Student: The target is a WYL domain-containing protein from Pseudomonadota, possibly just one domain of it. Its site takes in a helix, a strand near the C-terminus and neighbouring loops.

The target sequence is: MWMDTACDALAQGKVLELQYSGYSRCVEVHAVGISTKGNLVMRVWQIRGGSVSGEAVGWKLMNTDDASGAVILDEGSQAPRPGYKPGDRGMSSIRAEL

The starting antibody Fv is: VH: EVQLVESGAEVKKPGSSVKVSCKASGYTFGFGPLHWVRQAPGQGLEWMGGIKTYSDTAYYAQKFQGRVTITADESTSTAYMELSSLRSEDTAVYYCARFPVVPRLGTAVWGQGTTVTVSS VL: QSALTQPASVSGSLGQSVTISCTGTSSNIGGNGRVSWYQQHPGKAPNLMIYESNRASGVSNRFSGSKSGNTASLTISGLQAEDEADYYCSSPASTVYYVFGGGTKLTVL

How do the two meet?

Tutor: All structures and binding effects here are computed predictions, not measurements. Numbering runs sequentially along each chain, and antibody residues are marked heavy or light.

On the target helix, heavy Lys52 forms a salt bridge with Asp8, heavy Tyr54 hydrogen-bonds to it, and heavy Pro33 and Val101 rest against Ala11. Heavy Phe31 lies on the strand, while CDR-H3 and light Arg34 meet the loops.

Student: What does heavy G30T do in the first round?

Tutor: Its predicted effect is strongly positive. Glycine at this CDR-H1 position only grazes target Arg95 and Ala96. Threonine packs against Arg95 and hydrogen-bonds to its backbone, and heavy Phe31 gains contact with target Ile94, though heavy Tyr54 stops packing against Arg95. A small polar side chain seems to fasten the loop to the strand. This variant becomes the parent sequence, the best so far and the base for further edits.

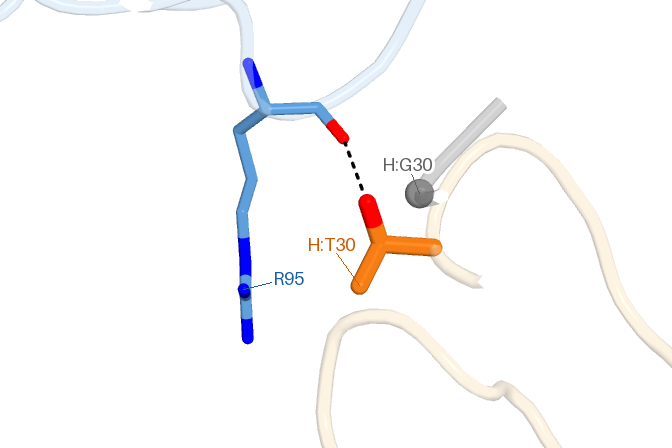
Heavy G30T beside target Arg95, with the old side chain gray, the new one orange and target residues blue. In every panel, a dashed line is a polar contact in that particular model; some don't hold up in repeat predictions, and the text doesn't count them.

Student: And heavy K52A?

Tutor: The predicted effect is strongly negative, so the parent sequence stays. Alanine cannot replace this CDR-H2 lysine's salt bridge and packing with target Asp8, and the variant has no reliably modelled pose. That charge pair is probably an anchor.

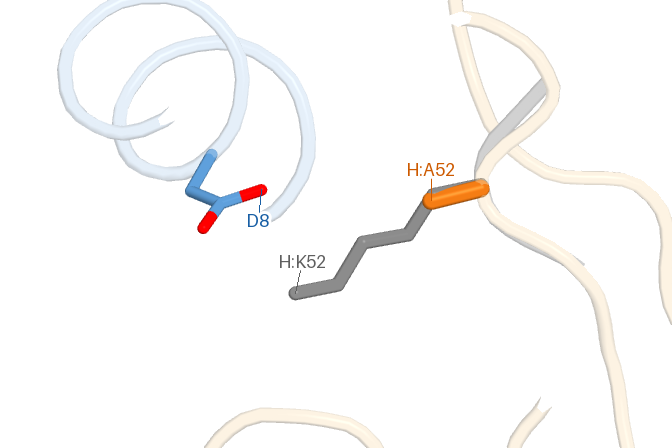
Heavy K52A laid onto the parent's pose, near target Asp8.

Student: What about heavy K52T?

Tutor: Again the predicted effect is strongly negative, and the pose is uncertain. Threonine can form hydrogen bonds, but it is short and uncharged. Both replacements suggest that target Asp8 calls for lysine's reach, its charge or both.

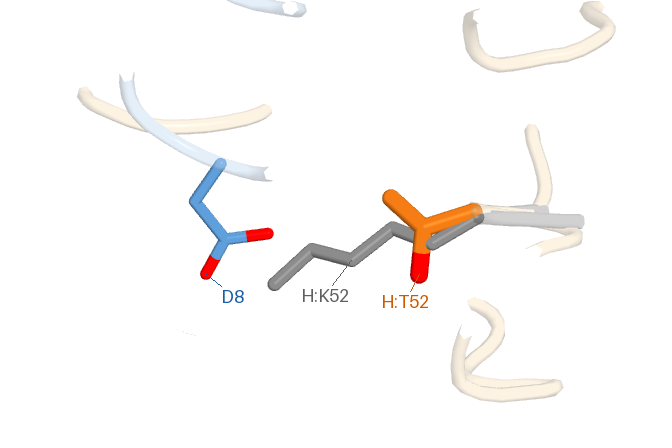
Heavy K52T laid onto the parent's pose, near target Asp8.

Student: How does light V96F fare?

Tutor: It has a large positive predicted effect and joins the parent sequence. Valine here in CDR-L3 makes no consistent contact, whereas phenylalanine lies against target Asp8, Ala11 and Gln12. These share one face of the helix, and the ring apparently spans a gap that valine cannot.

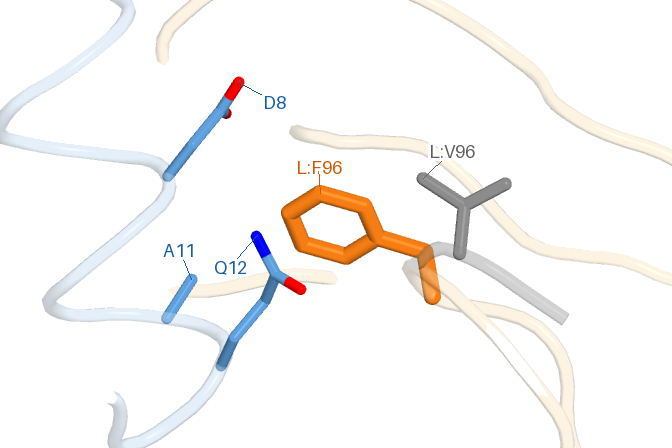
Light V96F with target Asp8, Ala11 and Gln12.

Student: What happens with light F96H?

Tutor: The predicted effect is strongly negative, and phenylalanine stays. Histidine only brushes target Asp8 and Gln12 and loses Ala11. Its ring is smaller and more polar, probably a poor cover for the alanine's methyl group.

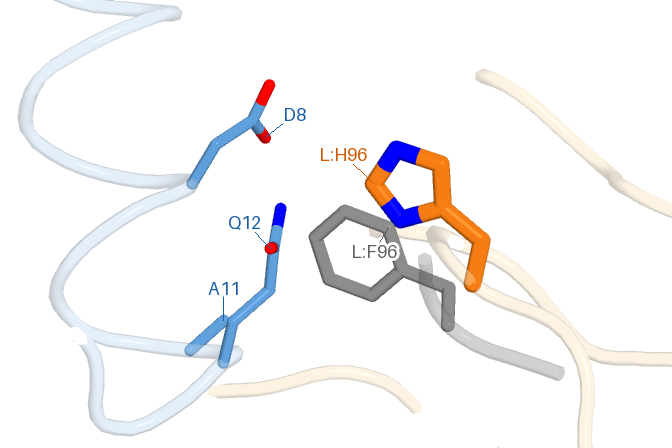
Light F96H with target Asp8, Ala11 and Gln12.

Student: And heavy V102N, in CDR-H3?

Tutor: That edit has a negative predicted effect and is dropped. Valine touches target Ala79 and Leu98, while asparagine keeps only Ala79. Both partners are nonpolar, so a branched hydrocarbon plausibly suits them better than an amide, which is costly to strip of water.

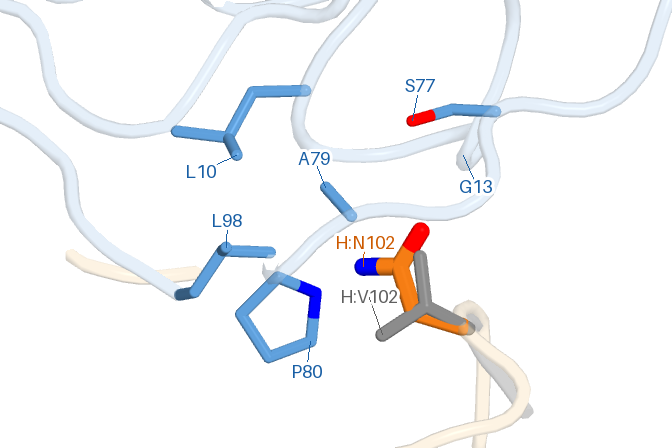
Heavy V102N among target residues including Ala79, Pro80 and Leu98.

Student: This round combines heavy F31I/L105N. What follows?

Tutor: A large negative predicted effect, so neither is kept. Heavy Phe31 covers the target strand from Ile94 to Glu97, but isoleucine reaches only Ala96 and Glu97. Heavy Leu105 sits against target Pro80 and Leu98, and asparagine retains only Pro80. Heavy Pro103 does pick up target Gln78. Reduced nonpolar coverage is the likely cost, though it cannot be divided between the edits.

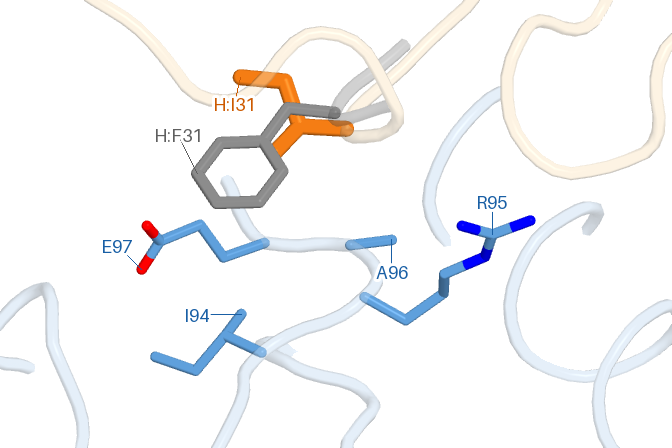
Heavy F31I with target Ile94, Arg95, Ala96 and Glu97.

Student: What of heavy L105F/light N32D?

Tutor: Together their predicted effect is negative, and the parent sequence stands. Phenylalanine keeps the leucine's contacts with target Pro80 and Leu98. In CDR-L1, light Asn32 hydrogen-bonds to target Asp74, and aspartate replaces that bond with two negative charges close together. Repulsion is a reasonable suspect, but heavy Arg104 also loses its hydrogen bond to the backbone of target Gln78, and neither edit is seen alone.

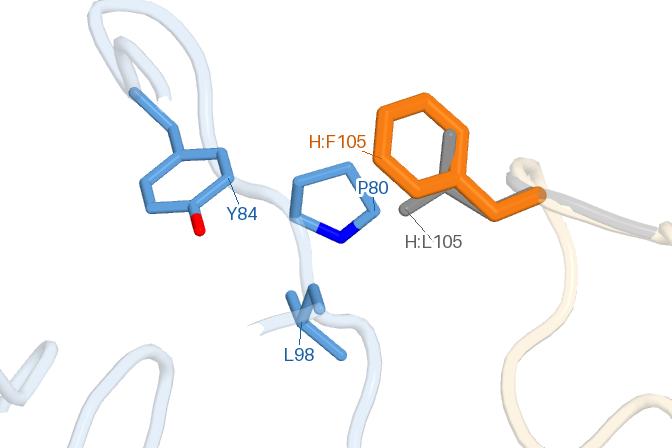
Heavy L105F with target Pro80, Tyr84 and Leu98.

Student: And heavy R104Q/light T95G?

Tutor: The predicted effect is positive, and both enter the parent sequence. Heavy Arg104 hydrogen-bonds to the backbone of target Gln78 and Pro80, but sits near the like charge of target Arg81. Neutral glutamine keeps the Gln78 bond, which may preserve a useful contact while relieving repulsion. Light position 95 only skims target Gln12 with either residue, although glycine could matter through loop shape, so the credit belongs to the pair.

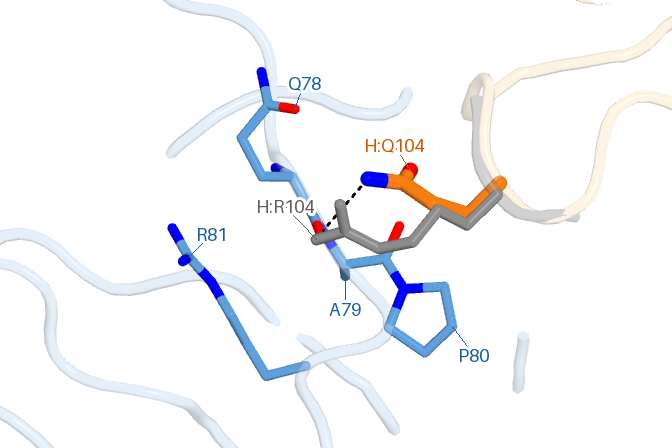
Heavy R104Q with target Gln78, Ala79, Pro80 and Arg81.

Student: How about heavy F31R/light G31H?

Tutor: This pair is left behind, with a negative predicted effect. Arginine at heavy 31 still touches target Glu97 and hydrogen-bonds to the backbone of Leu98, but gives up the ring's packing on Ile94, Arg95 and Ala96. Histidine at light 31 packs and hydrogen-bonds with target Asp74, which glycine hardly reaches, and light Asn32 gains a bond to that residue's backbone. The added hydrogen bonds seem not to repay the lost strand coverage, though the edits are not separated.

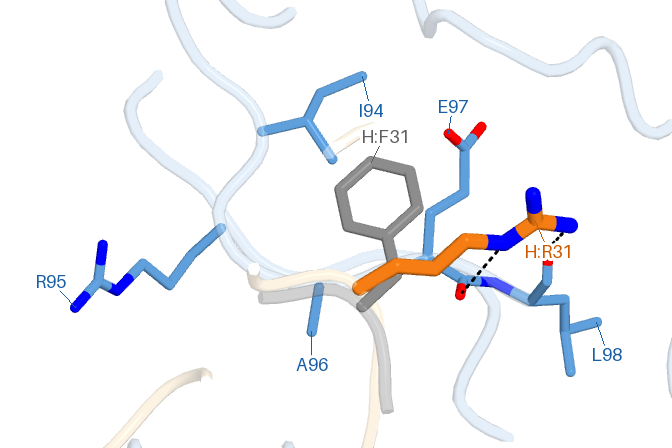
Heavy F31R with the target stretch from Ile94 to Leu98.

Student: What does heavy T53A do?

Tutor: Its predicted effect is negative, so threonine remains. This CDR-H2 residue has only a glancing contact with target Arg95, and alanine has no steady one. However, heavy Glu74 in the framework also loses its salt bridge to Arg95. The threonine may act indirectly, supporting the arrangement that lets those charges meet.

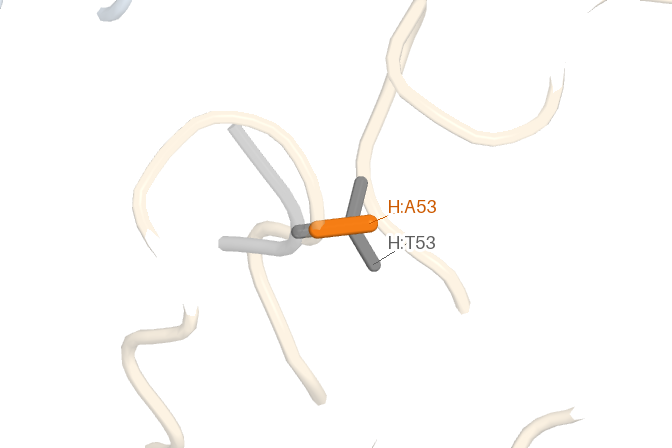
Heavy T53A, with no target residue close enough to be drawn.

Student: And the round with heavy T30A/light F96R?

Tutor: The predicted effect is strongly negative, and neither carries forward. No dependable pose emerges, so only the parent's contacts can guide us. Alanine lacks threonine's hydroxyl beside target Arg95, and arginine puts a flexible, charged chain where a ring covers target Asp8, Ala11 and Gln12. Either or both could be responsible.

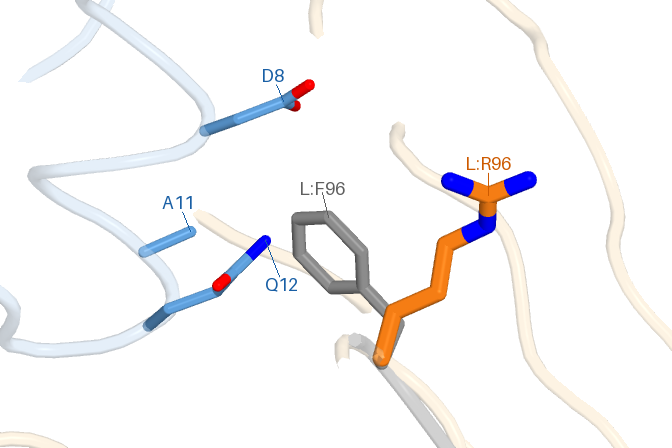
Light F96R with target Asp8, Ala11 and Gln12.

Student: What comes of heavy P33W?

Tutor: A strongly negative predicted effect, leaving proline in CDR-H1. Proline fits against target Ala11, whereas tryptophan scarcely touches it, and light Phe96 loses its Ala11 contact too. Heavy Gln104 gains contact with target Pro80, evidently too little to compensate. The space by the helix is probably too tight for such a bulky ring.

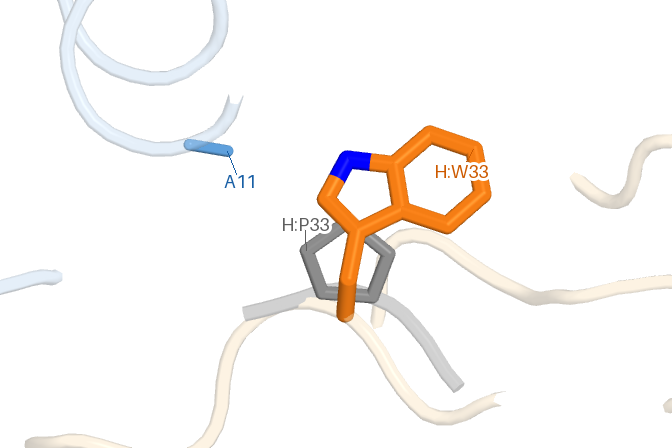
Heavy P33W beside target Ala11.

Student: And heavy L105I?

Tutor: The predicted effect is about neutral, and the parent sequence keeps leucine. Isoleucine holds target Pro80 but loses Leu98, while heavy Gln104 gains contact with Pro80. This CDR-H3 position appears to tolerate a differently shaped aliphatic side chain, so its Leu98 contact is not essential by itself.

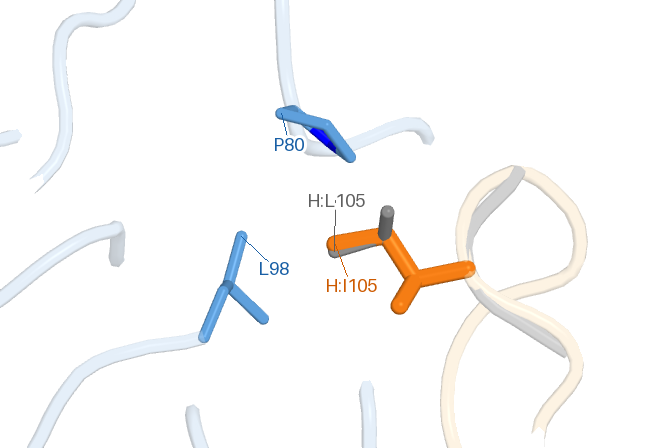
Heavy L105I with target Pro80 and Leu98.

Student: How does light F96N compare?

Tutor: Its predicted effect is strongly negative, so it is set aside. Asparagine hydrogen-bonds to target Gln12 but loses the packing across Asp8, Ala11 and Gln12. Taken with valine, histidine and the paired arginine edit, this suggests that the position needs a broad nonpolar face.

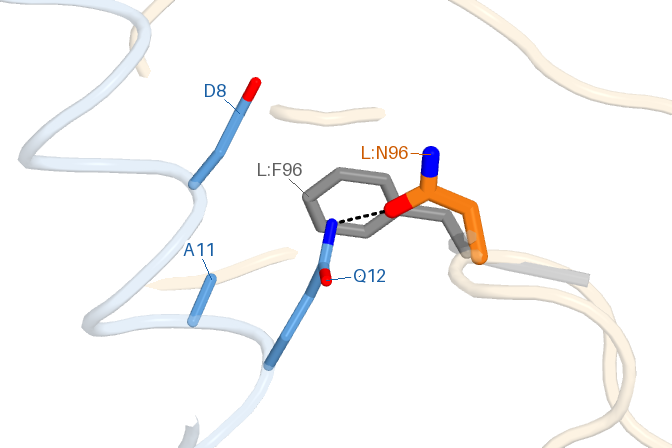
Light F96N with target Asp8, Ala11 and Gln12.

Student: What about heavy Y54R?

Tutor: The predicted effect is large and negative, and tyrosine stays. In CDR-H2 it lies against target Cys7, Asp8 and Ala11, hydrogen-bonds to Asp8, and bonds to Arg95 through its own backbone. The arginine variant cannot be placed with confidence. Although arginine might pair with Asp8, it probably cannot reproduce the ring's fit, and it would add positive charge near heavy Lys52 and target Arg95.

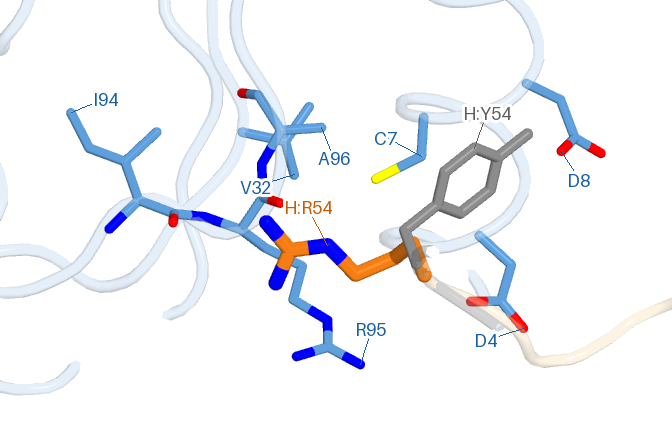
Heavy Y54R laid onto the parent's pose, among target residues including Cys7, Asp8 and Arg95.

Student: Which design ranks best overall?

Tutor: The one carrying heavy G30T/R104Q and light T95G/V96F. Relative to the start, their predicted effect is strongly positive, and the interface is modelled with confidence.

Its sequence is: VH: EVQLVESGAEVKKPGSSVKVSCKASGYTFTFGPLHWVRQAPGQGLEWMGGIKTYSDTAYYAQKFQGRVTITADESTSTAYMELSSLRSEDTAVYYCARFPVVPQLGTAVWGQGTTVTVSS VL: QSALTQPASVSGSLGQSVTISCTGTSSNIGGNGRVSWYQQHPGKAPNLMIYESNRASGVSNRFSGSKSGNTASLTISGLQAEDEADYYCSSPASGFYYVFGGGTKLTVL

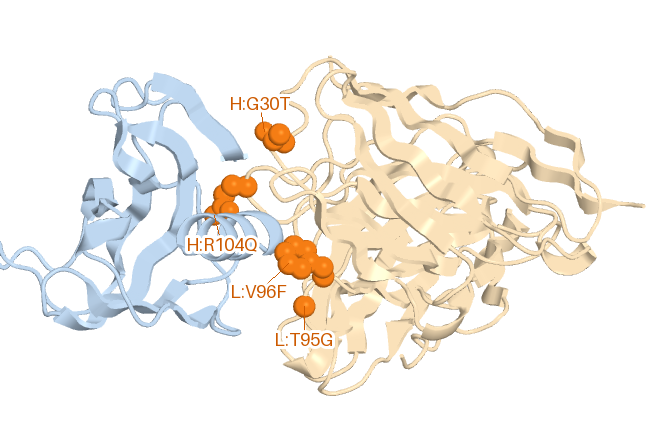
The whole final complex, with the target pale blue, the binder pale orange and side chains that differ from the start as orange spheres.

Student: So what does this target want from a binder?

Tutor: On the helix, the predictions favor a long, positive side chain, heavy Lys52, facing target Asp8. They also favor the aromatic rings of heavy Tyr54 and light Phe96 around target Ala11, with compact heavy Pro33 alongside.

On the strand, they favor small, polar heavy Thr30 at the backbone of target Arg95 and the ring of heavy Phe31 across Ile94 to Glu97. Heavy Thr53 may help heavy Glu74 keep its salt bridge there.

At the loops, they favor nonpolar heavy Val102, leucine or isoleucine at heavy 105, and neutral heavy Gln104, judged together with light Gly95. Light Arg34 bonds to the backbone of target Gly13 and Ser77, though no round tests it.

They argue against shortening heavy Lys52, crowding heavy position 33, or trading the aromatic rings for polar or charged groups, even when a hydrogen bond is gained. More tentatively, since the evidence comes from paired edits, they discourage like charges beside target Asp74 and Arg81.